Client: The target is the spliceosomal protein DIB1 from Saccharomycetales.

Target sequence: MGSVFLPHLRTGWHVDQAILSEDDRLVIVRFGREEEKDCMIIDEVLFQISEKIKNFAVIYLCNIDRVPDFNTMYELDNPGEPFTIMFFYRNKHMMCDFGTGNNNKLNFMISDKQELIDIIETIYRGAKKGKGLVISPTDYSTVRKLR

Starting antibody Fv: VH: EVKLHQSGAELVNPGASVKISCKAPGYIIRLYAMEWVKQRPGHGLEWIGEIKAGKGKLNYNEKFKDKATFTADTSSNTAYMQLSSLTSDDSAVYYCAKGAVLYWGQGTTVTVSS VL: DIELTQSPSSMYASLGERVTITCKASQDIGKYLNWFQQKPGKSPKTLIYHASILKDGVPSRFSGSGSGQDYSLIISSLEFEDMGIYYCLQYYGKPWTFGGGTKLELK

In silico complex, binder last:
Amino acid sequence: MGSVFLPHLRTGWHVDQAILSEDDRLVIVRFGREEEKDCMIIDEVLFQISEKIKNFAVIYLCNIDRVPDFNTMYELDNPGEPFTIMFFYRNKHMMCDFGTGNNNKLNFMISDKQELIDIIETIYRGAKKGKGLVISPTDYSTVRKLR
Amino acid sequence: EVKLHQSGAELVNPGASVKISCKAPGYIIRLYAMEWVKQRPGHGLEWIGEIKAGKGKLNYNEKFKDKATFTADTSSNTAYMQLSSLTSDDSAVYYCAKGAVLYWGQGTTVTVSS
Amino acid sequence: DIELTQSPSSMYASLGERVTITCKASQDIGKYLNWFQQKPGKSPKTLIYHASILKDGVPSRFSGSGSGQDYSLIISSLEFEDMGIYYCLQYYGKPWTFGGGTKLELK
């Protein structure tokens, strides 16, 4: 039910405003199609952690068919890619080295809540120190690499 | 409503260069791609390419890669396209566009005199 | 390059008439198709995006449909202000390409 309860950004303008509106929290955007199974699963994980991370992060959902503004920018909707989760701090796209070869996005399944929280905390702490790239606390180099 | 504002019309000599600006007030250029489009009578609309200022990436239509150069100034939220070695074939209206071409600029007419 | 073939290239229609303009892609483009209207001396205006989604502020008499290679723009009841040139664009594959346009004129 996470896809129902998490806030949806309905236009490119709303995405921009969400990223602009947070001075001191990480803005997390899940790009995807909420009707797809993998999106439903990750949205439930995101929803279940949302209260635990609320002091340093906020989570938004964005449908890539209704809001195509970022599809080419972030290379969304690749074959075999279930979704894309991206992180923003003070109007900057935050990168994370997951060991997958793609530092721009989290595009693989994480079903363990604490594992996802640890990633988000690592990104947040790096962003607070002025870093644009952090190293994931867990190595995902064995996950199938996507473009 | 989103409003893209382009620089004004240009009358230029053959062989010269021209630089067109495109500004999207209220948007963060670092977060989206900016597209450039050419329109000539009888030739329709042609995609020139795009700049992803936040990623430092440029994609040019092969047809224009020796003609157009994209730059951006993220501090002023302004994208630029420079056209070089101008000929009469470069006389056209040039547009910037944003958001998977959901929003268009007003167009910049470039006229290359003979 | 992905080619878009628009049909017809021009047409005359009467007020109140149902108008259909088609755009055929040389391959499946996954509904990554937009429709634009352009009036003389003006920039294009987006009507429909992602094949069927009506852009805010566009009259409900406009609709889009299609999938795969075959797409249509429909004006359910033509009005005087609908005269102009209509273009499709695919943004599935680079280079992005436009249809050749459809000029719509009042009978």

Consultant: All the structures and binding effects we discuss are computed predictions, not measurements.

Client: Numbering each chain sequentially, with H: for heavy, L: for light and no prefix for the target, the first candidate combines H:K52R and H:K57V. What happens?

Consultant: Both sit in CDR-H2. H:K52 hydrogen-bonds to the T72 backbone and rests against M73, while H:K57 forms a salt bridge with E75. Predicted affinity falls sharply, so the starting design remains our reference. No reliable binding arrangement emerges, leaving no contacts to show which substitution is responsible.

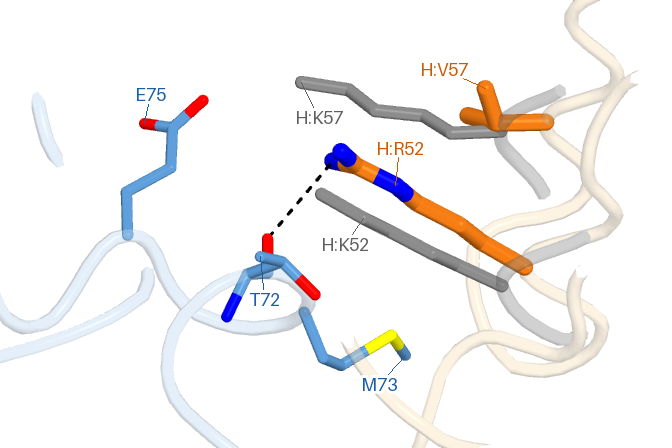
H:K52R and H:K57V near T72, M73 and E75, with old side chains gray, new ones orange and target residues blue. Throughout, dashed lines are the polar contacts of just the one model drawn; only those that persist from model to model count as bonds in the text.

Client: What about H:A100G with L:W96F?

Consultant: H:A100 in CDR-H3 lies against P68, and L:W96 in CDR-L3 against T72. The pair is predicted to boost binding and becomes the reference. H:G100 only grazes P68 and D69, as L:F96 does T72. Elsewhere, L:Y32 gains packing against D77, while the H:K57 salt bridge and some CDR-H1 packing disappear. Smaller residues may let the loops settle better, though neither substitution can be credited alone.

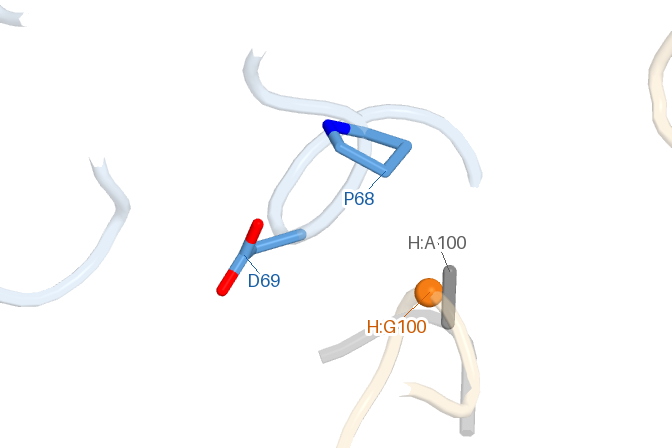
H:A100G beside target P68 and D69.

Client: How does L:G30R fare?

Consultant: This CDR-L1 glycine has no lasting contact with the target. The substitution is expected to enhance affinity and is carried forward. Arginine reaches D77, forming a salt bridge and a hydrogen bond to its backbone. These probably outweigh the nearby positive charge of target R33 and the loss of a hydrogen bond from the H:L31 backbone to Y74.

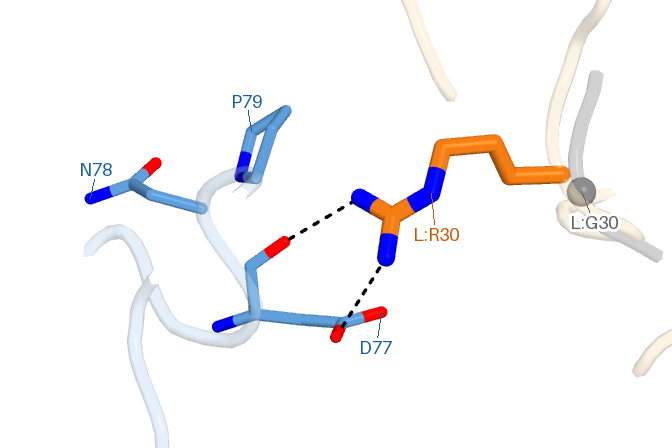
L:G30R with target D77, N78 and P79.

Client: And H:L31P together with H:E50K?

Consultant: H:L31 in CDR-H1 nestles against I19 and F88, while H:E50 in CDR-H2 now only brushes T72. This candidate is predicted to be severely damaging and is dropped. It yields no dependable pose to explain why. Proline might distort the loop, or the charge reversal might be unfavorable near the CDR-H2 lysines.

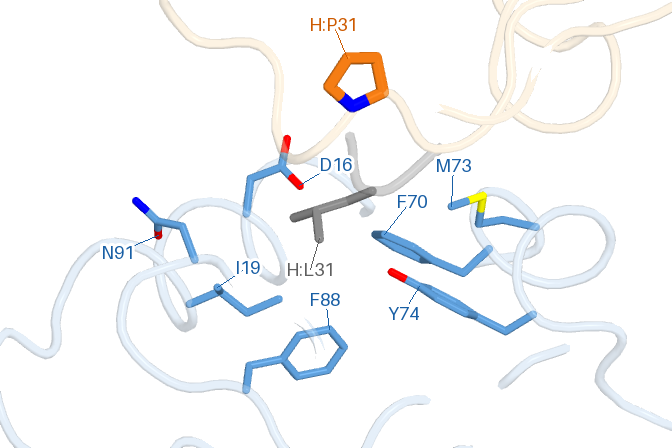
H:L31P laid onto the reference pose, near target I19, Y74 and F88.

Client: What does H:K52R do by itself?

Consultant: In the current reference, the lysine bonds to the T72 backbone, packs against T72 and M73, and pairs with E75. Predicted affinity falls steeply, so lysine stays. Arginine bonds to the backbones of T72 and M73 but lacks the E75 salt bridge, and H:K55, L:Y49 and L:I53 lose packing. The charge is unchanged, which suggests that arginine's broader tip fits this site poorly.

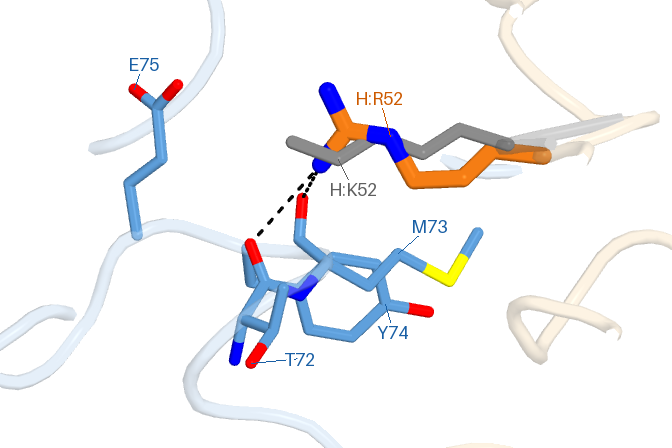
H:K52R alongside target T72, M73, Y74 and E75.

Client: Suppose we combine H:Y32R and L:Y32N?

Consultant: H:Y32 in CDR-H1 hydrogen-bonds to D16 and the G12 backbone, and lies against D16, D69 and F70. L:Y32 in CDR-L1 bonds to N71 and D77 and leans on the latter. The combination is expected to reduce affinity, and both tyrosines stay. H:R32 forms salt bridges with D16 and D69 and still meets F70, but L:N32 hardly reaches D77. The new charge pairs apparently cannot repay what the rings provide, although the two effects cannot be separated.

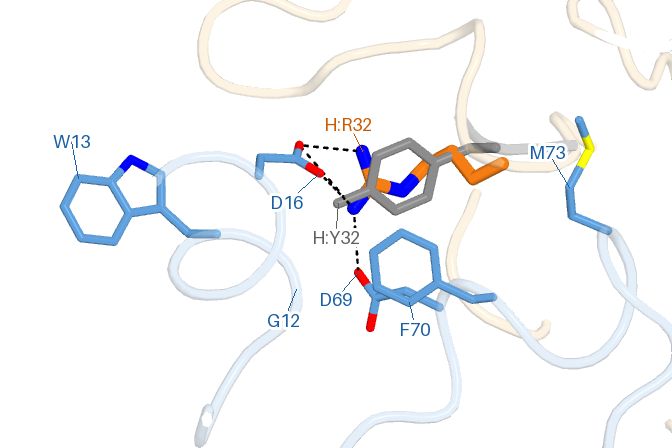
H:Y32R among target G12, D16, D69 and F70.

Client: What is the prediction for H:Y27E?

Consultant: This CDR-H1 tyrosine makes only glancing contact with D16. Replacing it is predicted to diminish binding greatly, so the reference holds. The antibody shifts, placing the glutamate against N91. H:I28 leaves L20, and H:Y32 loses its G12 bond and D69 packing. Repulsion from acidic D16 could be displacing the loop.

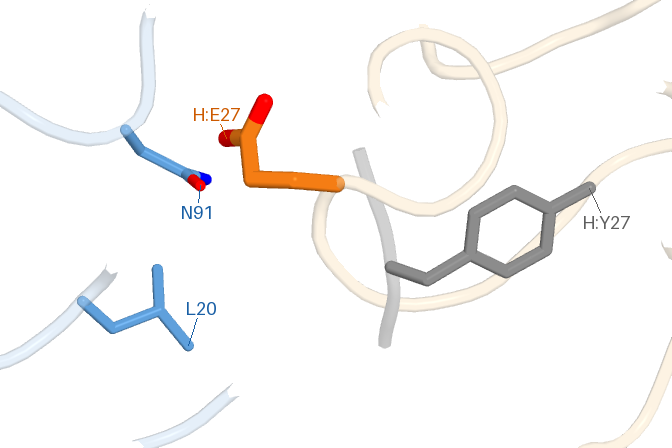
H:Y27E near target L20 and N91, with the old binder laid onto the new pose.

Client: How about H:L31F?

Consultant: The leucine contacts I19 and F88. With phenylalanine, predicted affinity rises, giving a new reference. The ring gives up F88 but spreads across D16, I19, L20 and N91. A broader hydrophobic side chain plausibly covers the nonpolar face of this target helix better.

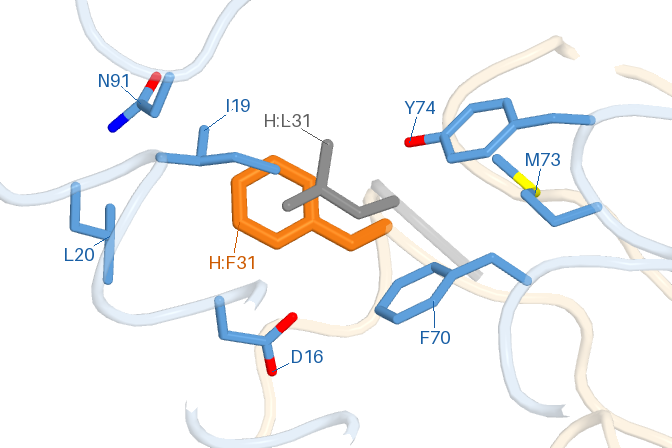
H:L31F with target D16, I19, L20 and N91.

Client: What follows from H:G99R?

Consultant: H:G99 in CDR-H3 just skims D69. The substitution is expected to reduce affinity drastically and is discarded. No trustworthy pose results, so the cause is uncertain. Even with an acidic partner nearby, there may be no room for arginine, or the loop may need glycine's flexibility.

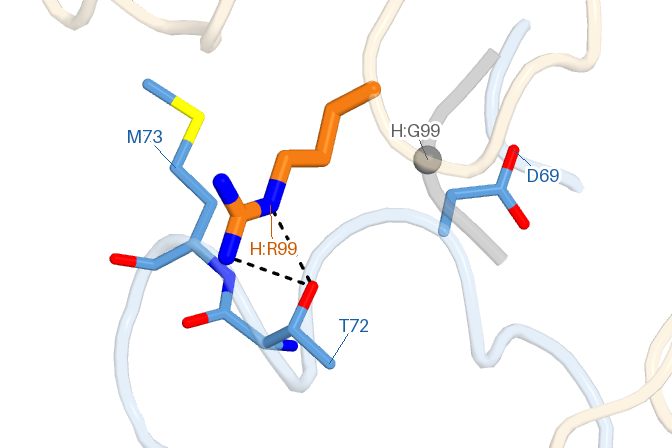
H:G99R near target D69, T72 and M73.

Client: And H:Y32H?

Consultant: In the present reference, this tyrosine only lightly touches D69 and M73. Histidine is predicted to be advantageous and is kept. It hydrogen-bonds to D16 and packs against D16 and F70, while the H:I28 backbone gains its own bond to D16. The smaller polar ring may fit more easily beside the newly enlarged H:F31.

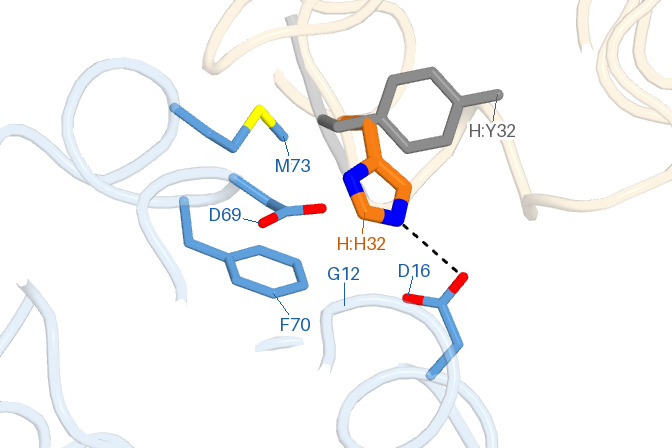
H:Y32H amid target D16, D69, F70 and M73.

Client: Where does H:K98T leave us?

Consultant: H:K98 in CDR-H3 makes a salt bridge with D69. Threonine is predicted to be tolerated, with affinity essentially unchanged, and the reference keeps lysine. H:T98 has no persistent target contact, and H:K55 slips off M73. The salt bridge seems to add little overall, perhaps because pairing the charges barely repays stripping water from them.

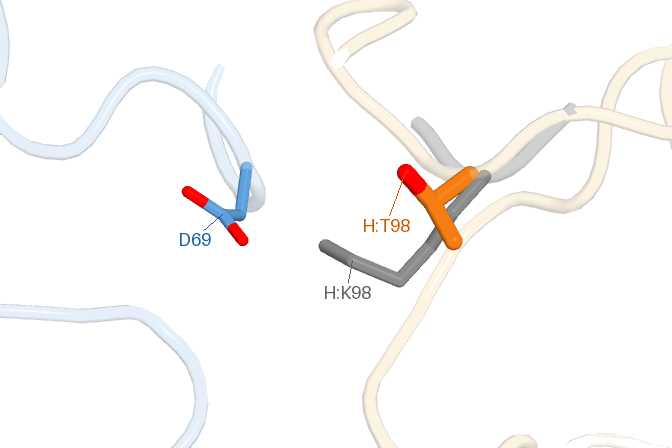
H:K98T beside target D69.

Client: What happens with H:L102F?

Consultant: This CDR-H3 leucine sits against P68. Predicted affinity falls, so leucine is retained. Phenylalanine finds no stable contact with the target. H:V101 and L:H50 pick up P68, but L:Y49 loses packing with R66, and L:I53 with D65. The ring is probably too bulky for the spot and disturbs the neighboring light chain.

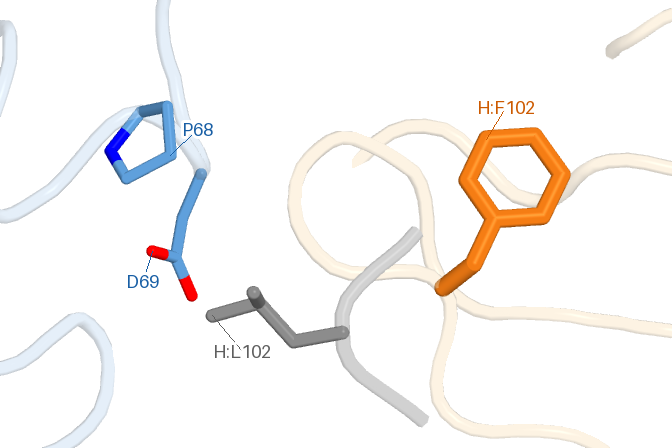
H:L102F near target P68 and D69.

Client: How do H:E50P and L:Y32H do together?

Consultant: H:E50 has marginal contact with T72, while L:Y32 bonds to N71 and D77 and rests on D77. The pair is predicted to diminish binding severely and is set aside. Proline packs against T72. Histidine keeps the D77 hydrogen bond but loses the packing and the N71 bond. Other losses include the bond from L:R30 to the D77 backbone and the contact of H:F31 with L20. Proline may strain its strand, or the shorter ring may loosen the hold on D77.

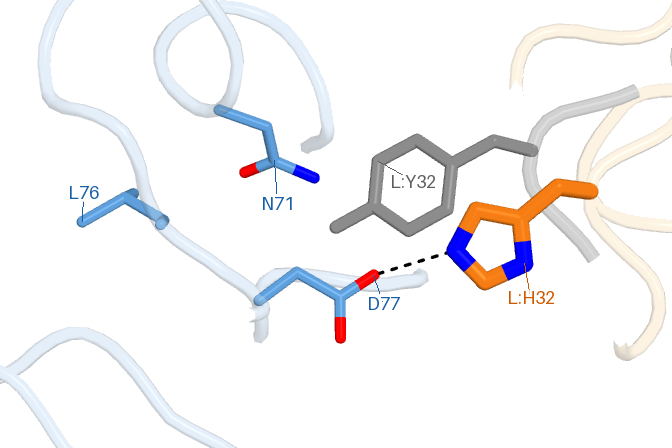
L:Y32H with target N71, L76 and D77.

Client: What about H:K55L plus L:Y91N?

Consultant: H:K55 in CDR-H2 lies against M73, and L:Y91 in CDR-L3 scarcely meets P68. This candidate is expected to enhance affinity and becomes the reference. Leucine covers M73, Y74 and H93, whereas L:N91 makes no sustained contact. H:K52 gains a bond to the M73 backbone and L:R30 no longer sits close to R33, although L:Y32 and L:Y49 lose bonds to N71 and R66, respectively. Leucine plausibly suits this largely nonpolar patch, but either substitution could be behind the gain.

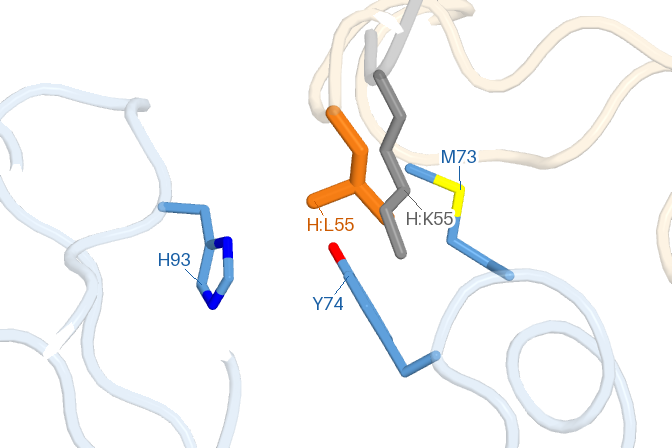
H:K55L against target M73, Y74 and H93.

Client: Which design is best overall?

Consultant: That last candidate, whose predicted affinity is far above the starting design's. It carries H:L31F, H:Y32H, H:K55L, H:A100G, L:G30R, L:Y91N and L:W96F.

Final sequence: VH: EVKLHQSGAELVNPGASVKISCKAPGYIIRFHAMEWVKQRPGHGLEWIGEIKAGLGKLNYNEKFKDKATFTADTSSNTAYMQLSSLTSDDSAVYYCAKGGVLYWGQGTTVTVSS VL: DIELTQSPSSMYASLGERVTITCKASQDIRKYLNWFQQKPGKSPKTLIYHASILKDGVPSRFSGSGSGQDYSLIISSLEFEDMGIYYCLQNYGKPFTFGGGTKLELK

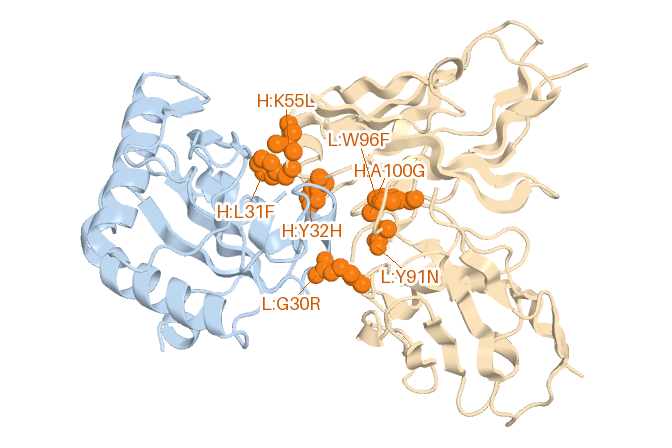
The final complex, with the target pale blue, the binder pale orange and side chains that differ from the start as orange spheres.

Client: So what does this target want from a binder?

Consultant: Along the target helix from G12 to L20, the predictions favor rings: tyrosine at H:27, a broad hydrophobic phenylalanine at H:31, and a compact histidine at H:32 that bonds to D16. Around T72 to E75, they favor lysine at H:52, which combines backbone hydrogen bonds with a salt bridge. D77 is best served by arginine at L:30 and probably tyrosine at L:32, and P68 by leucine at H:102.

Hydrophobic leucine at H:55 and smaller residues at H:100, L:91 and L:96 are also favored, though only on the evidence of paired substitutions. The charge at H:98 appears dispensable.

The predictions argue against arginine at H:52 or H:99, glutamate at H:27 and phenylalanine at H:102. Less certainly, since they appear only in pairs, proline at H:31, proline or lysine at H:50, and shorter residues at L:32 look unfavorable. Overall, they favor side chains that fit the local shape, with added positive charge only where it can reach an acidic partner without disrupting the packing.